Tuning a helical minibinder against a lipocalin-like protein

The starting design is a 93-residue minibinder that lays its second and third helices against a lipocalin-like domain-containing protein from Bacteroidota.

Target sequence: MKKITILFLFLATLLSCSSNDISTSKDYQEKWQLTQMTGRMANSETTGSNMEWQEFYLLNANGTFTKSREKNKVVTQISGTYRLVNSSNGNILQFTYSSESEIIGSCSSLLKEEMYFQSENIFFSNWQQCDGPGLKYEKEY

Starting binder: DEEERRRRIRRLMREAEREKRRLERAARRFFRRYNPPGLQERFRRWLFSSEQFEDRVRNGDDLTLEEREELARILIRSRRRARRRLEEAAREQ

Helix 2 crosses the target's strands at Tyr116 and Phe124 and reaches the loops around Arg40 and Ser88. Helix 3 runs past the target's Cys107, Gln129 and Asp131. All structures and outcomes here are computed predictions, untested by experiment. Each step alters the current lead, the best design so far, and is compared with it.

Is predicted binding enhanced by Phe43Ala with Asp55Ala? No, it is essentially unaltered. On helix 2, Phe43 has no steady target contact to lose, while Asp55 hydrogen bonds to the target's Ser87 and Ser88. Alanine only grazes them, which suggests those bonds are dispensable. The starting design remains the current lead.

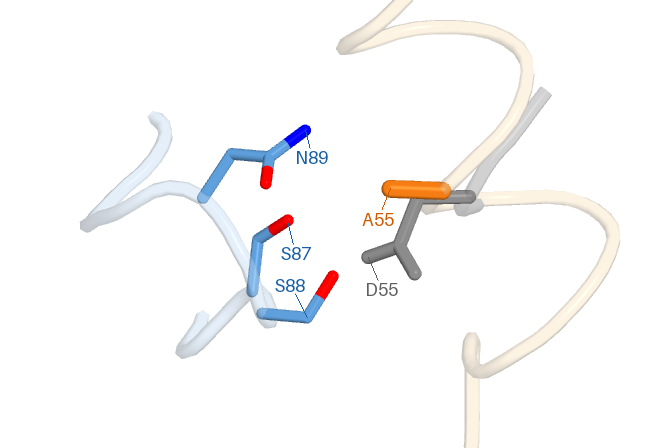
Asp55Ala beside target Ser87, Ser88 and Asn89, with the old side chain gray, the new one orange and target residues blue. Throughout, dashed lines are the polar contacts of just the one model drawn; the description keeps to bonds found in a majority of the models.

Say the binder carries Arg45Lys: gain, loss or no real change? A predicted loss. Arg45, on helix 2, rests against target Phe124 and makes a backbone hydrogen bond to Tyr116. Lysine holds no steady contact, and the binder's Gln52 also loses target Ser87 and Asn89. Keeping the charge is apparently not enough.

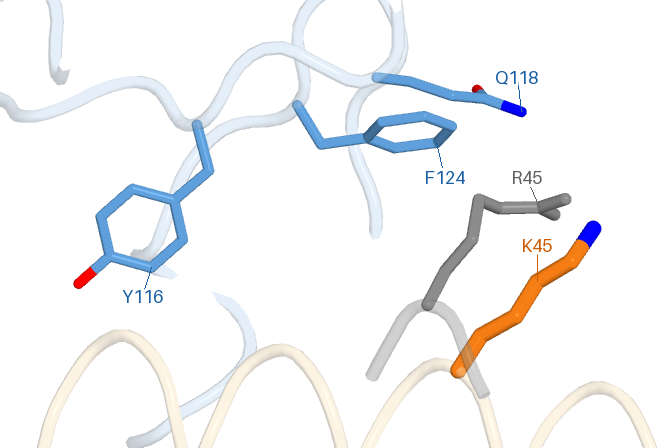
Arg45Lys with target Tyr116, Gln118 and Phe124.

Where does Ser78Asp with Arg81Glu land relative to the current lead? Far below it in predicted binding. On helix 3, Ser78 hydrogen bonds to target Gln129, and Arg81 forms a salt bridge with target Asp131. The variant cannot be placed reliably, plausibly because two new carboxylates would face an acidic residue.

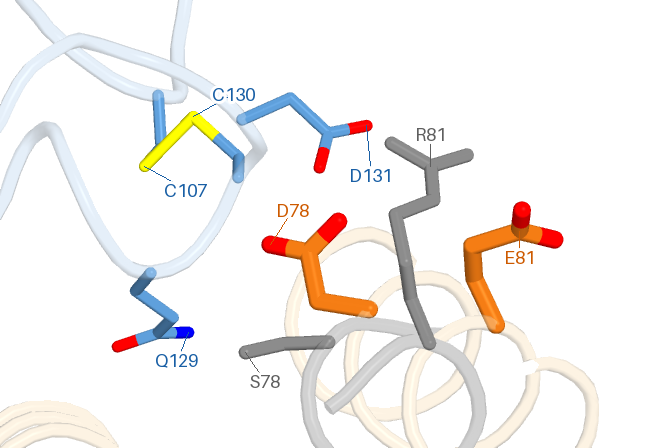
Ser78Asp and Arg81Glu with target Cys107, Gln129, Cys130 and Asp131.

Is Trp46Tyr favorable or unfavorable for binding? Neither; the prediction looks neutral. Trp46, on helix 2, lies against target Gln128 and Gln129. The smaller ring retains only the packing against Gln129, but the binder's Ser49 gains a hydrogen bond to that residue, perhaps compensating. Tryptophan stays.

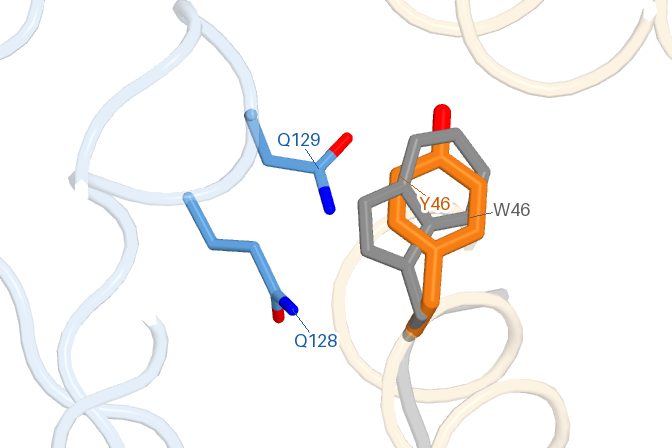
Trp46Tyr beside target Gln128 and Gln129.

Do Phe53Tyr, Glu67Val and Arg85Asp together hurt or help? They hurt predicted binding badly. In the current lead, Phe53 on helix 2 touches target Cys107 and Gln129, while Glu67 and Arg85 on helix 3 meet target Leu110 and Arg40, respectively. An acid near Arg40 sounds attractive, but the variant has no trustworthy placement, so its contacts cannot single out a cause.

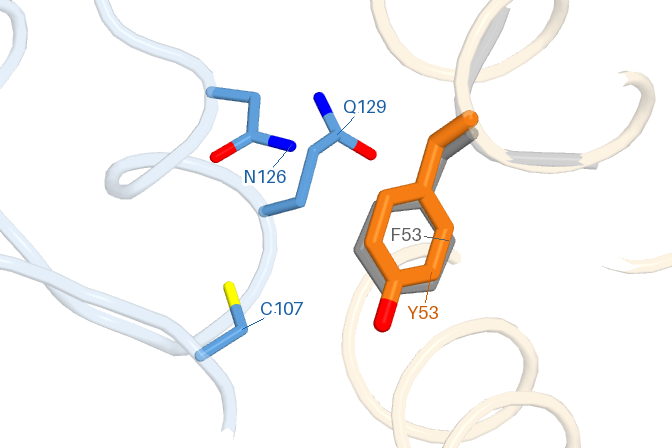
Phe53Tyr, laid onto the earlier design's pose, with target Cys107, Asn126 and Gln129.

Does Arg42Gln weaken or strengthen the modelled association? It strengthens it. Arg42, on helix 2, hydrogen bonds to the target backbone at Arg40 and Met41 and pairs with target Glu45. Glutamine keeps only the packing against target Thr38, and the binder's Asp62 loses its salt bridge to Lys112. These losses do not explain the gain, but the variant becomes the current lead.

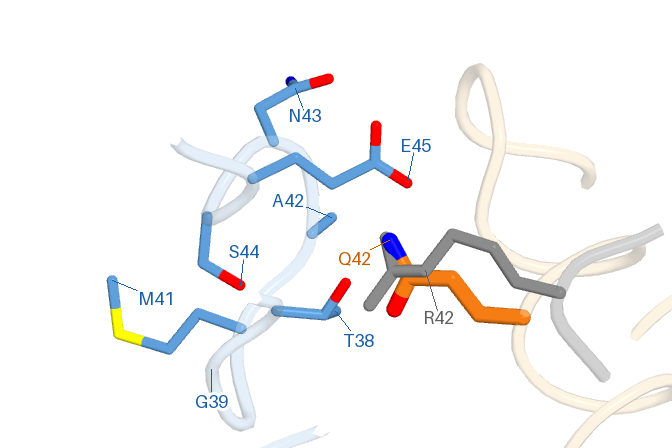
Arg42Gln with target Thr38, Met41, Ala42, Asn43 and Glu45.

Is predicted binding enhanced by Ser49Gln with Ser78Ile? No, it is greatly diminished. Both serines hydrogen bond to target Gln129, from different helices. Gln49 keeps its bond and adds packing against target Tyr116. Ile78 touches target Gln129 and Cys130 but has no hydroxyl to bond with. That loss may be the cost, though neither replacement is tested alone.

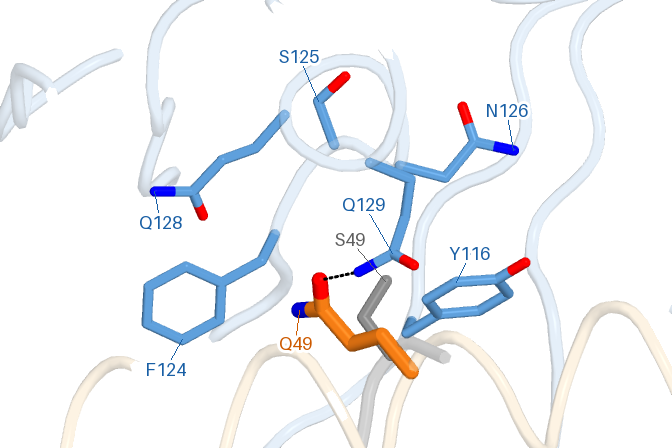
Ser49Gln with target Tyr116, Phe124, Asn126 and Gln129.

Say Trp46Tyr goes into the binder now that it carries Gln42: gain, loss or no real change? No real change is predicted. Tyrosine reproduces tryptophan's packing against target Gln128 and Gln129 and its backbone hydrogen bond to Gln129. Either ring seems to serve, and the current lead stands.

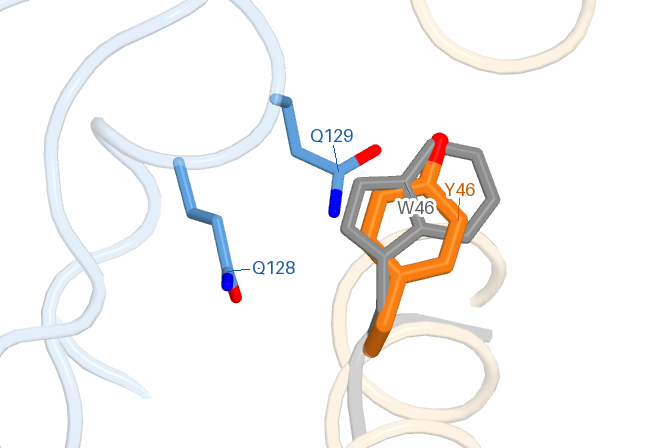
Trp46Tyr with the target's Gln128 and Gln129.

Where does the combination of Gly38Glu, Ser49Val and Gln52Met land relative to the current lead? Above it in predicted binding, and all three helix 2 replacements carry forward. Val49 trades a hydrogen bond to target Gln129 for packing against Tyr116, Phe124 and Gln129. Met52 gives up a bond to target Ser87 and adds contact with Gly90 and Ile92. Glu38 merely brushes target Glu45, where glycine had no steady contact.

The binder's Phe48 also gains contact with target Phe117, Gln118 and Phe124. Nonpolar side chains probably suit this aromatic stretch of strand, though the credit belongs to the set.

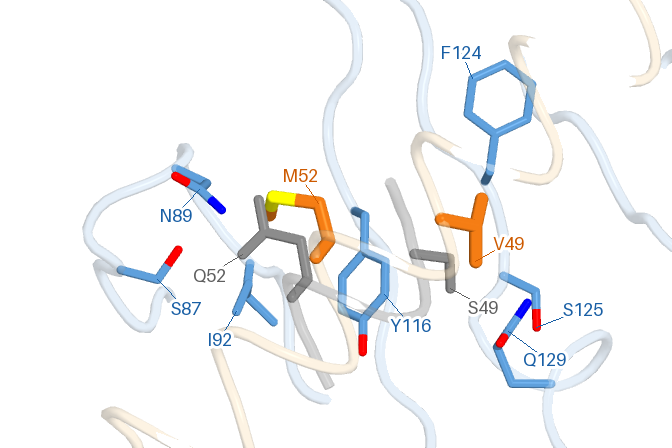
Gln52Met and Ser49Val with target Ser87, Asn89, Ile92, Tyr116, Phe124 and Gln129.

Are Arg45Ser, Trp46Phe and Ala89Leu together favorable or unfavorable? Neither; they are predicted to be neutral and are not kept. Arg45 by now hydrogen bonds to target Gln36 and pairs with Glu45, but also sits near the target's positive Lys136. Serine keeps only the contact with target Phe124, so lost attraction and relieved repulsion may cancel. Phe46 just skims target Gln128, where tryptophan packed, and position 89 on helix 3 has no steady contact either way.

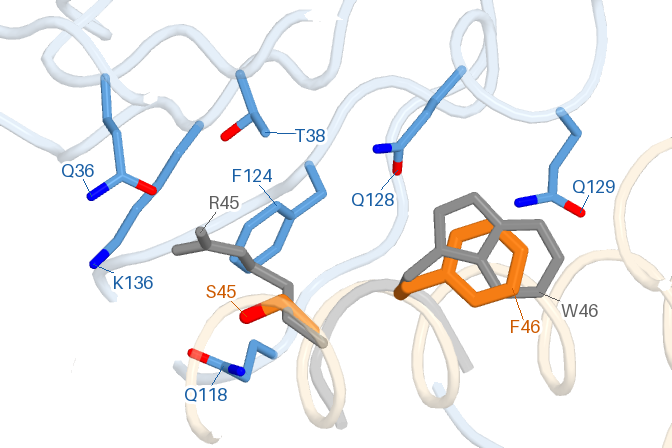
Arg45Ser and Trp46Phe with target Gln36, Phe124, Gln128, Gln129 and Lys136.

Does Arg44Ile with Phe48Leu hurt or help? It hurts predicted binding severely. Neither side chain at binder position 44 steadily touches the target. Phe48, a turn along helix 2, lies across target Tyr116, Phe117, Gln118 and Phe124, whereas leucine hardly reaches Phe117. Losing the broad ring is the likelier cause.

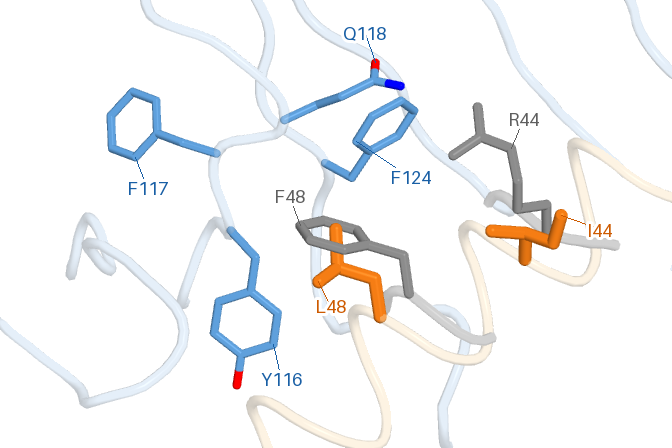
Phe48Leu and Arg44Ile with target Tyr116, Phe117, Gln118 and Phe124.

Does Ser50Tyr with Phe53Tyr weaken or strengthen the modelled association? It weakens it sharply. On helix 2, Tyr50 swaps serine's hydrogen bond to target Gln129 for packing. Tyr53 bonds to target Asn126 but gives up phenylalanine's packing against Cys107, Tyr116, Asn126 and Gln129. The added bulk may fit poorly here, although the two effects cannot be separated.

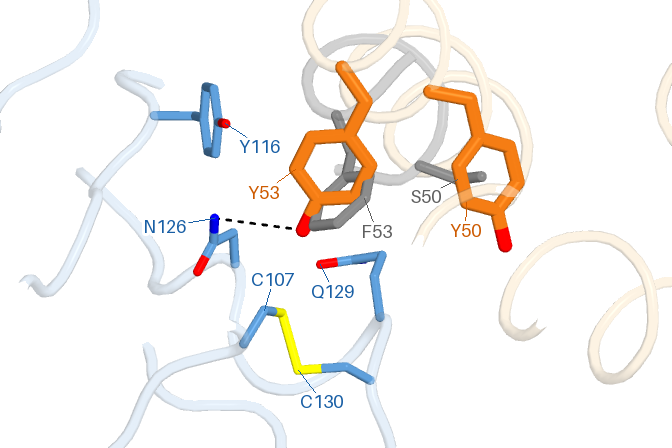
Phe53Tyr and Ser50Tyr with target Cys107, Tyr116, Asn126 and Gln129.

Is predicted binding enhanced by Arg45Asn with Phe53Asp? Yes, and the pair joins the current lead. Asn45 stays against target Phe124, exchanges arginine's links to Gln36 and Glu45 for a hydrogen bond to Gln118, and removes the positive charge near Lys136. Asp53 trades the ring's packing for a hydrogen bond to target Tyr116. The binder's Phe30 and Gln42 also pick up target Ala42. Short polar side chains may let helix 2 settle better, but neither replacement can claim the gain alone.

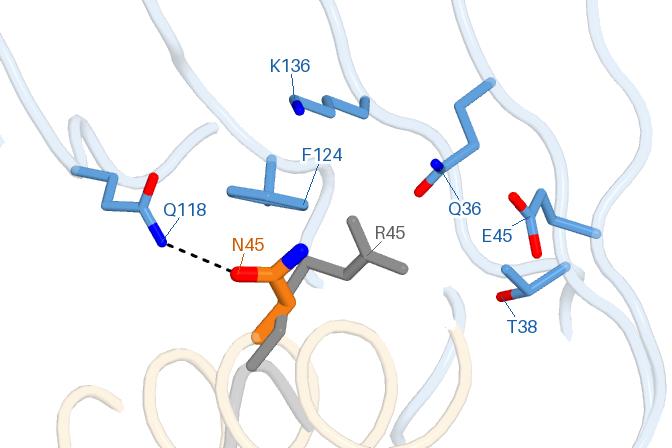
Arg45Asn with target Gln36, Glu45, Gln118, Phe124 and Lys136.

Say the binder takes Asp1Ser, Asn45Gln and Trp46Phe: gain, loss or no real change? A predicted loss. The binder's first residue has no steady contact in either form. The longer Gln45 bonds to target Gln128 instead of Gln118, and Phe46 keeps target Gln129 while losing Met41 and Gln128. Either change could loosen helix 2.

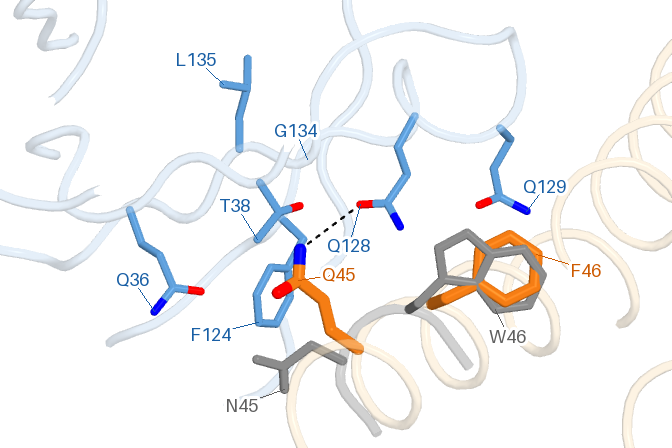
Asn45Gln and Trp46Phe with target Gln36, Phe124, Gln128 and Gln129.

Where does the variant with Asn45Leu, Phe48Met and Arg81Asn land relative to the current lead? Far below it in predicted binding. Leu45 touches target Gln118 and Phe124 but loses asparagine's hydrogen bond. Met48 retains only a glancing contact with target Phe117, and Asn81 cannot make the salt bridge to target Asp131. The binder shifts position, perhaps because both helices lose support at once.

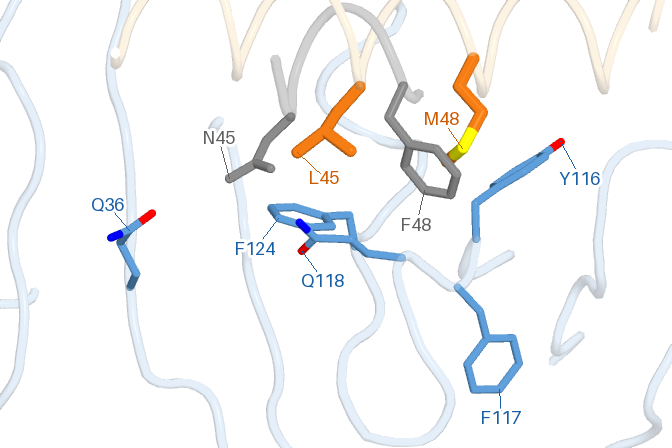
Phe48Met and Asn45Leu with target Tyr116, Phe117, Gln118 and Phe124.

Is Glu38Ser with Asn45Trp favorable or unfavorable? Strongly unfavorable for predicted binding. Binder position 38 only grazes the target before and after. Trp45 still meets target Phe124 but loses the bond to Gln118, and the binder's Val49 comes away from Phe124. The large ring may be crowding its neighbor.

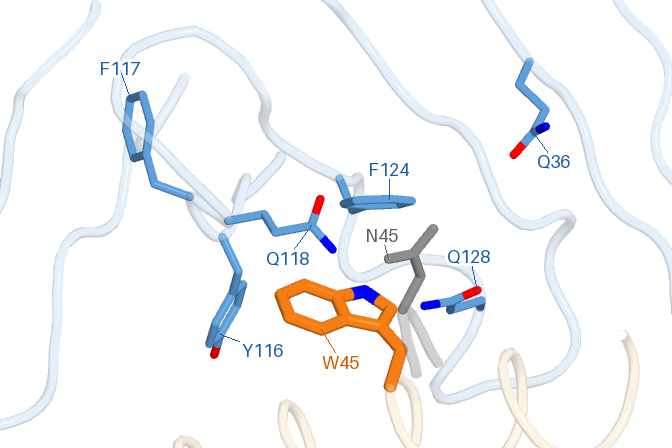
Asn45Trp with target Gln36, Tyr116, Gln118, Phe124 and Gln128.

The best design overall carries Gly38Glu, Arg42Gln, Arg45Asn, Ser49Val, Gln52Met and Phe53Asp. It is predicted to bind far better than the start, with a confidently modelled interface.

Final binder: DEEERRRRIRRLMREAEREKRRLERAARRFFRRYNPPELQEQFRNWLFVSEMDEDRVRNGDDLTLEEREELARILIRSRRRARRRLEEAAREQ

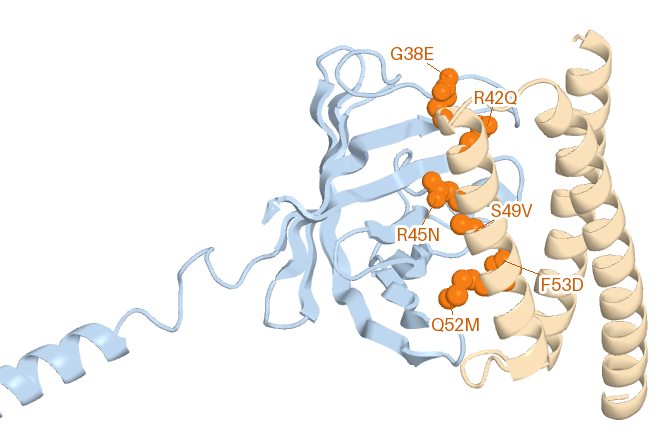
The final complex, with the target pale blue, the binder pale orange and side chains that differ from the start as orange spheres.

The predictions favor a nonpolar center on helix 2, with the binder's Phe48, Val49 and Met52 covering the target's Tyr116 and Phe124 patch. Around it they favor polar side chains: glutamine over arginine at binder position 42, and Asn45 with Asp53, bonding to target Gln118 and Tyr116. Position 46 accepts tryptophan or tyrosine against target Gln128 and Gln129. On helix 3, they favor keeping Ser78 to hydrogen bond with target Gln129 and Arg81 to pair with target Asp131.

The warnings come mostly from combined replacements, so they are less certain individually. In the binder, the predictions discourage removing the ring at 48, putting lysine or a bulky nonpolar residue at 45, placing tyrosine at 50 or 53, and giving up the hydroxyl at 78 or the positive charge at 81.